A minibinder against an HD-domain/PDEase-like protein from Glarea lozoyensis

The binder covered a patch of target helices and loops, where an exposed stretch of leucine, alanine and proline lay among tyrosines and many basic side chains. The structures and the reported effects on binding all came from computation, with no experimental measurement.

Target sequence: MATSDLIAKVAGYVEGEMSNYDASHDFEHIKRVVGCAHMIHSEIVATQPNHPELDLDLITLSALLHDIGDRKYIKNGQDGTIMAYNLLLSLSAPAELAAKVQRIVNGVSYTNEIRNPSAVASLVAEIPELGVVQDADRLDAIGAVGIGRLFTYGGAKTERYMQSSMALIPLKLLKVEGAMKTQPGRRMAKARTEQLKVFQDWWNEDMKMGFRWEVPEGLGGSSRSSSDSDSSMEKVYL

Starting binder: MSKEEMLLEAYRAFMELEEANDDSNSSVDEDEIEEAREELVDPMWYGDDDDVTEDDLAKLKDRIEKLLDKAYNAR

The first design made the swaps E38M and L57I. Binder E38, on helix 2, only grazed target I114 and R115, and L57, on helix 3, had no lasting contact. The predicted effect was positive, and both were kept. M38 packed against target T111 and I114 and formed a backbone hydrogen bond with R115. Since I57 stayed out of contact, the added nonpolar packing was the likelier cause.

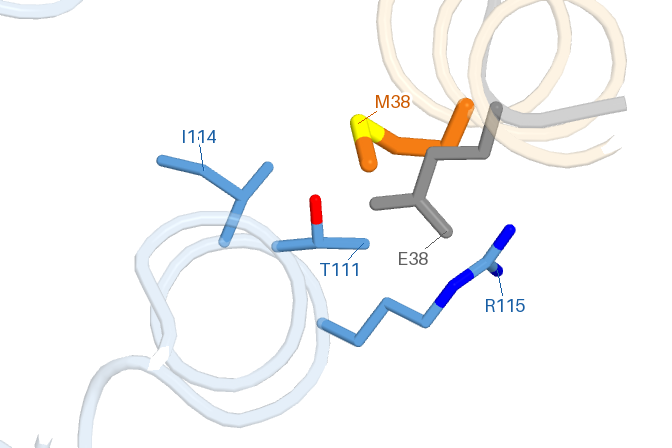
E38M beside target T111, I114 and R115, with the old side chain gray, the new one orange and target residues blue. In every panel, a dashed line is a polar contact in that particular model; the text goes by what most predictions agree on, which may be fewer bonds.

S2F, M38K and D42W came next. Binder S2 brushed target Y161, M38 lay against T111 and I114, and D42 formed a salt bridge with R115. By the model, this design was more likely to bind, and it became the best design so far. W42 spread over target R71, T111 and R115, K38 still touched I114, and F2 remained marginal. A broad ring against arginines may have outweighed the lost salt bridge.

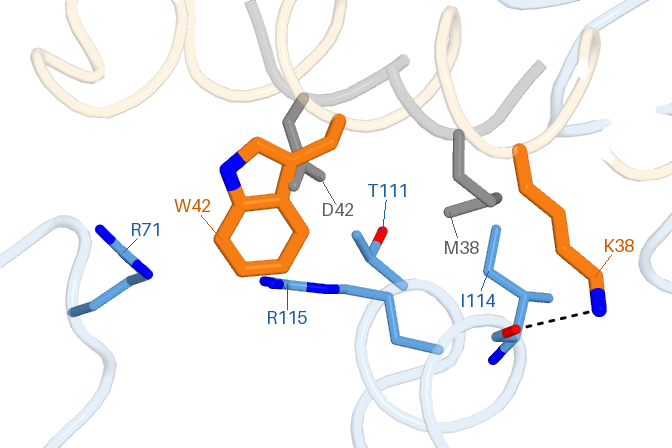
D42W and M38K with target R71, T111, I114 and R115.

On helix 1, E4D, E5A and L8I were tried together. Binder E4 and E5 hydrogen-bonded to target Y161, E4 also to S164, and L8 rested on Y161, Q163 and S164. The predicted effect was negative, so the swaps were dropped. D4 found a salt bridge with target R160, but A5 lost contact and I8 hardly reached S164. The shorter or differently branched side chains probably loosened the hold around Y161.

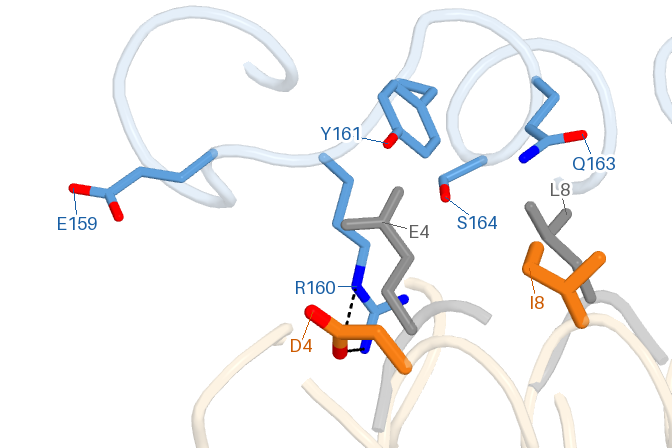
E4D and L8I near target R160, Y161, Q163 and S164.

E18S, D22E and E39D changed the binder's periphery, where E18 skimmed target K175 and the others had no steady partner. The model made this design more likely to bind, and all three were carried forward. None of the new residues held a contact, so the interface offered no clear explanation.

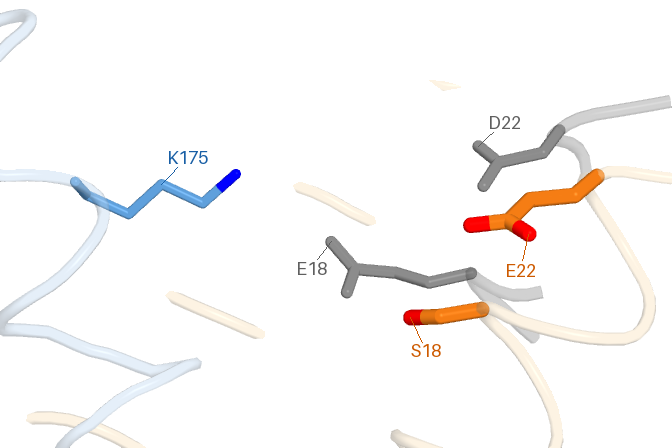
E18S and D22E with target K175.

Another design paired K38R with W45L. Binder K38 touched target I114, while W45 packed on K72, Y153 and L168. The pair had a negative predicted effect and was discarded. R38 still touched I114, and L45 kept L168 and made backbone hydrogen bonds, but no longer packed on K72 or Y153. Leucine may have given up the ring's coverage without adding a polar side-chain interaction in return.

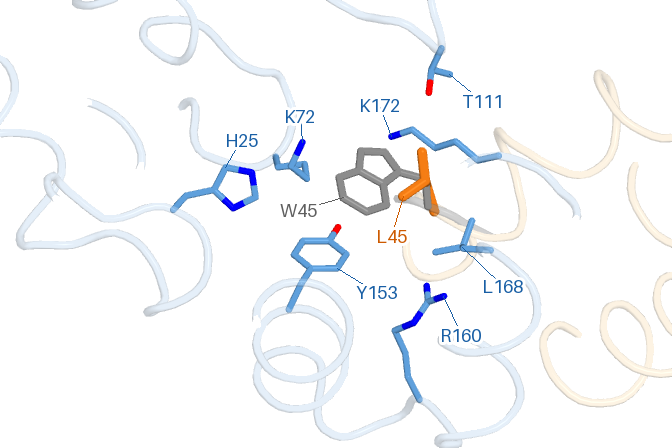
W45L among target K72, Y153, R160 and L168.

L8M and Y11W altered the face of helix 1, where binder L8 met target Y161, Q163 and S164, and Y11 covered A167, P170 and L171. The result was less likely to bind, by the model, and was set aside. M8 reached A167 but left Y161, and W11 hydrogen-bonded to the A167 backbone but left P170. Binder E5 also lost Y161, suggesting that the helix had shifted.

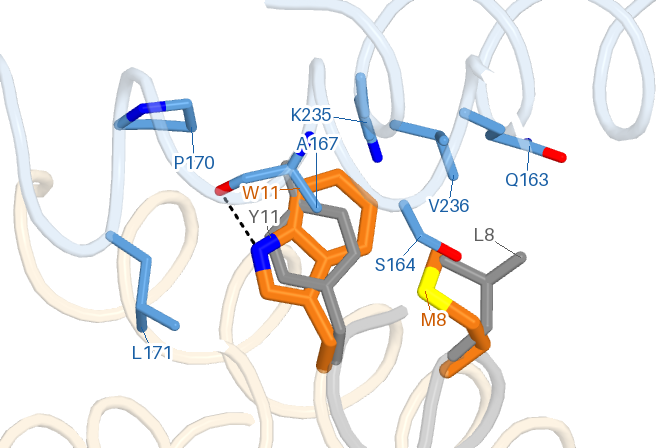
Y11W and L8M against target Q163, S164, A167, P170 and L171.

E4Y, M44Y and D49Q touched separate parts of the binder. E4 bonded to target Y161 and S164, M44 nestled among S164, A167, L168 and L171, and D49 paired with R71. The predicted effect was strongly negative, and none was retained. Y4 lay on target E159 and R160, Y44 merely brushed R160, and Q49 lost the salt bridge. Tyrosine may have been too bulky for position 44, though any of these losses could have mattered.

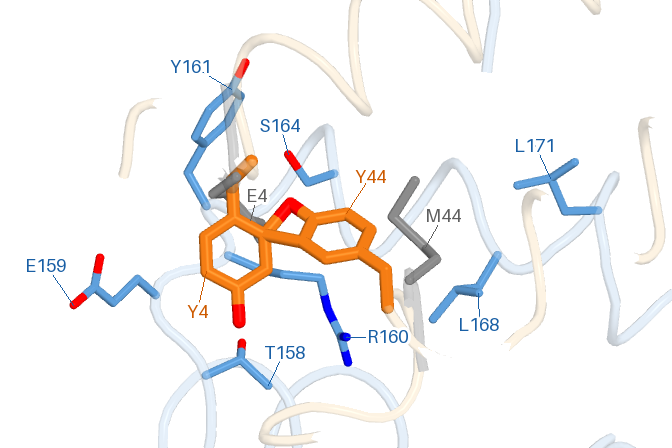
M44Y and E4Y with target E159, R160, Y161, S164, L168 and L171.

The following design combined L8F, W45Y and Y46P. Binder L8 sat by target Y161, W45 spanned K72, Y153 and L168, and Y46 packed on R71 and K72. The model judged it much less likely to bind, and it was rejected. F8 lost Y161, Y45 lost L168, and P46 lay on target Y153 and T158 instead. Proline may have reshaped the binder loop while phenylalanine unsettled helix 1.

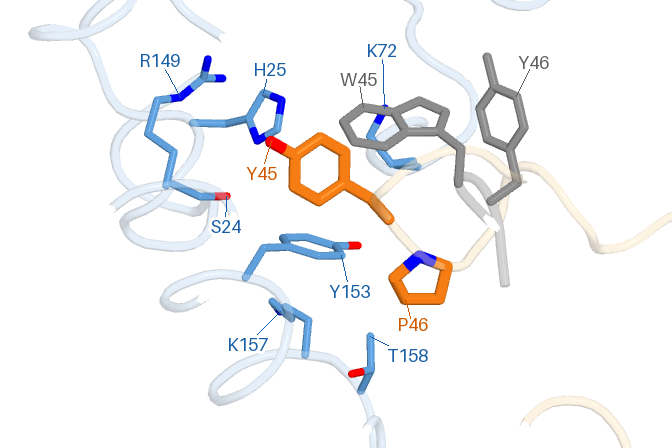
W45Y and Y46P near target K72, Y153, K157 and T158, with the old binder laid onto the new pose.

M1H, M15W and D51E followed. Binder M1 lay on target E159 and Y161, M15 touched P170, and D51 paired with R71. Their predicted effect was negative, leaving the best design so far unchanged. W15 added target Y237 and L238, and E51 kept the salt bridge, but H1 made only glancing contact and binder M44 lost A167. The extra reach apparently did not offset those losses.

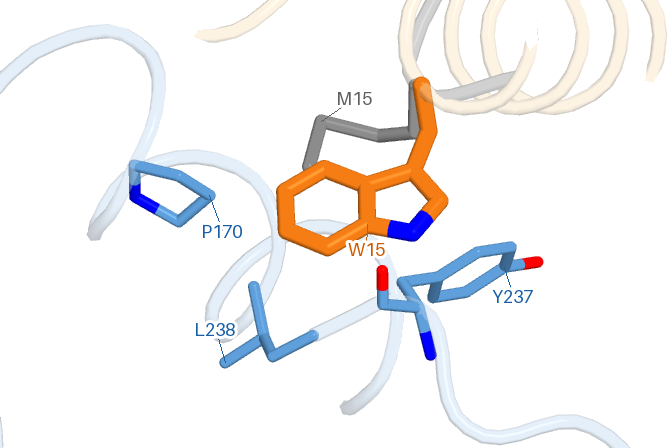
M15W with target P170, Y237 and L238.

F14W, R37M and D51M were then tested. Binder F14 and R37 packed on target L171, R37 also hydrogen-bonded to its backbone, and D51 paired with R71. This design was far less likely to bind, by the model, and was abandoned. It could not be placed on the target with confidence, so its contacts were unknown. Crowding near L171 or the loss of polar anchors could have been responsible.

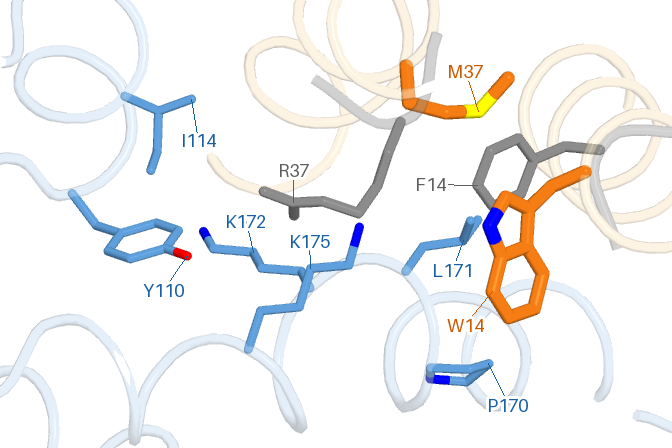
R37M and F14W near target Y110, P170, L171 and K175.

W45E was paired with E54K. Binder W45 covered target K72, Y153 and L168, whereas E54 had no regular contact. The predicted effect was positive, making this the best design so far. E45 hydrogen-bonded to target T111 and formed a salt bridge with K172, while K54 stayed out of contact. An acid probably suited these basic surroundings, supplying a charge pairing that tryptophan, leucine and tyrosine could not.

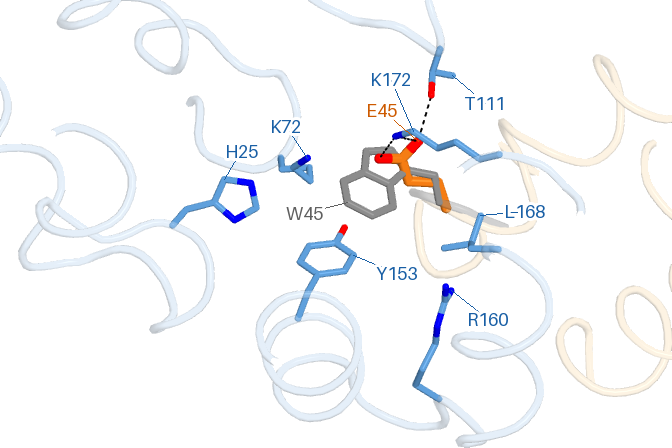
W45E among target K72, T111, Y153, L168 and K172.

Y46D and D51H changed the binder loop, where Y46 leaned on target K72 and D51 paired with R71. The predicted effect was about neutral, and the swaps were not adopted. D46 formed a salt bridge with R71 as H51 let go, so one acid may simply have replaced another.

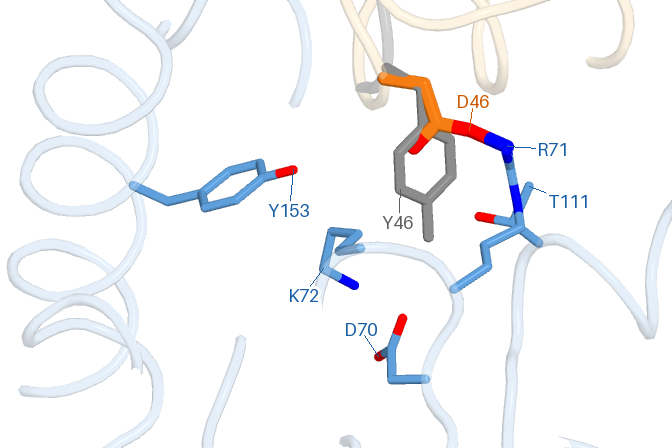
Y46D beside target R71 and K72.

Next were F2Y, V41A and M44I. Binder F2 grazed target Y161, V41 contacted T111, I114, L171 and K172, and M44 packed around L168. The design was about as likely to bind, by the model, and was not kept. A41 made little contact, I44 retained target A167 and L168, and Y2 gained R160. New backbone hydrogen bonds to target K157 and R160 may have balanced the thinner packing.

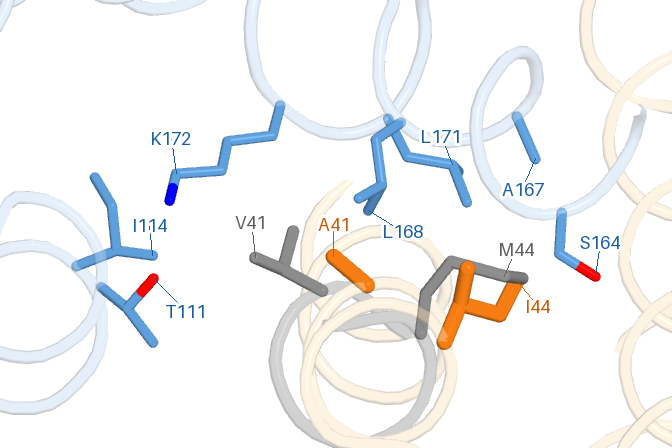
M44I and V41A with target T111, I114, A167, L168, L171 and K172.

E5Y, L8V and M15L returned to helix 1. Binder E5 and L8 held target Y161, and M15 touched P170. A large negative effect was predicted, and the swaps were discarded. Y5 and L15 had no stable contact, and V8 scarcely met target S164. The helix seemed to have lost support at both Y161 and P170.

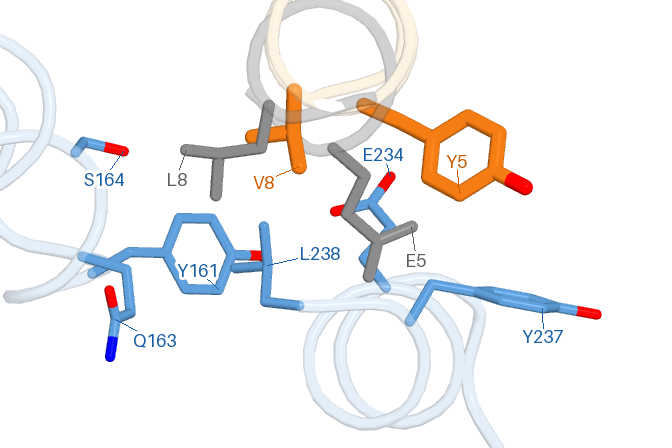
L8V and E5Y near target Y161, Q163 and S164.

Y11A, W42E and D51E were made together. Binder Y11 covered target A167, P170 and L171, W42 lay over R71, T111 and R115, and D51 paired with R71. The model rated this design less likely to bind, so it went no further. E42 formed salt bridges with both arginines and E51 kept its own, but A11 made only slight contact. Charge pairing apparently could not make up for removing the aromatic rings.

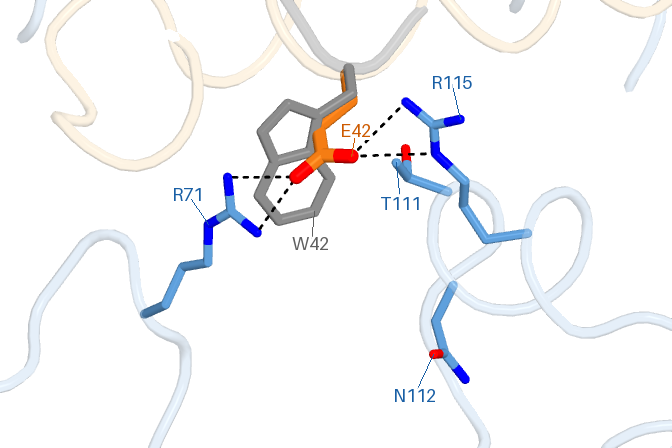
W42E with target R71, T111 and R115.

In another design, E5D, L8Q and L40A replaced binder residues that held target Y161 (E5 and L8) and L171 (L40). The predicted effect was sharply negative, and all were dropped. D5 lost contact, Q8 retained only Y161, and A40 hardly touched L171. Aspartate was probably too short, and the other swaps removed nonpolar packing.

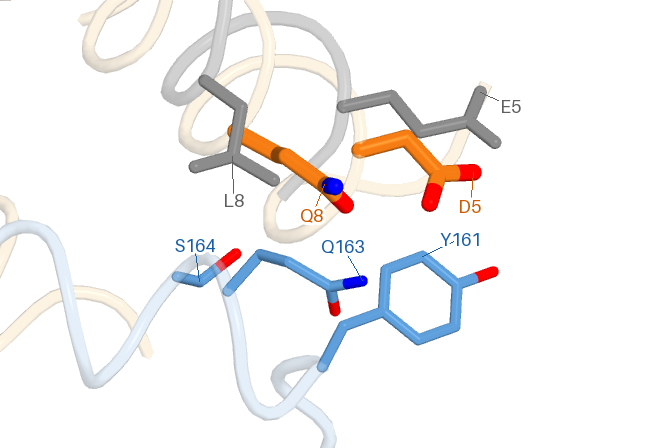
L8Q and E5D beside target Y161, Q163 and S164.

E5L came with R37K. Binder E5 hydrogen-bonded to target Y161, and R37 to Y110 and the L171 backbone. By the model, the pair left the design much less likely to bind, and it was rejected. L5 packed on Y161 without the hydrogen bond, while K37 lost arginine's bonds and packing but stayed near the like-charged target K175. Specific hydrogen bonds probably mattered more here than preserving size or charge.

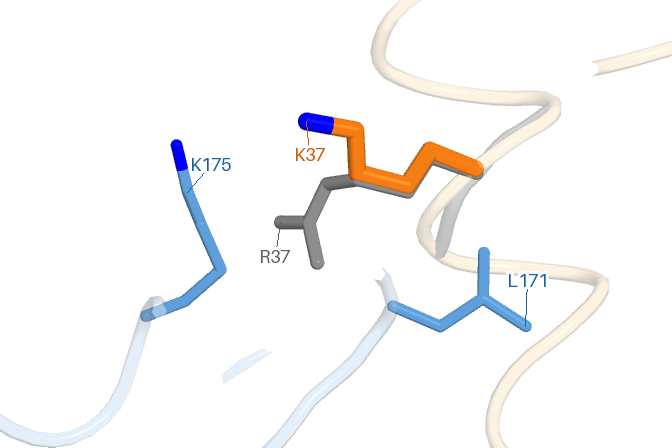
R37K near target L171 and K175, with the old binder laid onto the new pose.

The best design overall was the one that introduced W45E and E54K, on top of S2F, E18S, D22E, E38K, E39D, D42W and L57I. By the model, it was far more likely to bind than the start, and its interface was predicted with confidence.

Final binder: MFKEEMLLEAYRAFMELSEANEDSNSSVDEDEIEEARKDLVWPMEYGDDDDVTKDDIAKLKDRIEKLLDKAYNAR

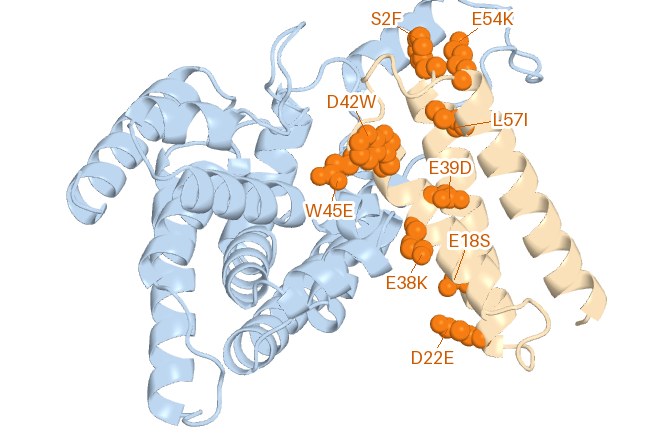
The whole final complex, with the target pale blue, the binder pale orange and side chains that differ from the start as orange spheres.

Because swaps always came in groups, preferences at single positions remained inferences. The predictions favored binder E4, E5 and L8 around target Y161 and S164, with glutamates for hydrogen bonding and leucine for fit. They favored nonpolar cover of target A167 through L171 by binder Y11, F14, M15, L40 and M44, along with arginine at 37 for its hydrogen bonds. On the basic side, they favored tryptophan at binder 42 over target R71 and R115, glutamate at 45 facing K172, and loop acids near R71. Designs with a smaller residue at 41 or an acid at 46 held level. The predictions argued against replacing binder E5, L8 or R37, even conservatively, against stripping the ring from 11, and against tyrosine at 44 or proline at 46.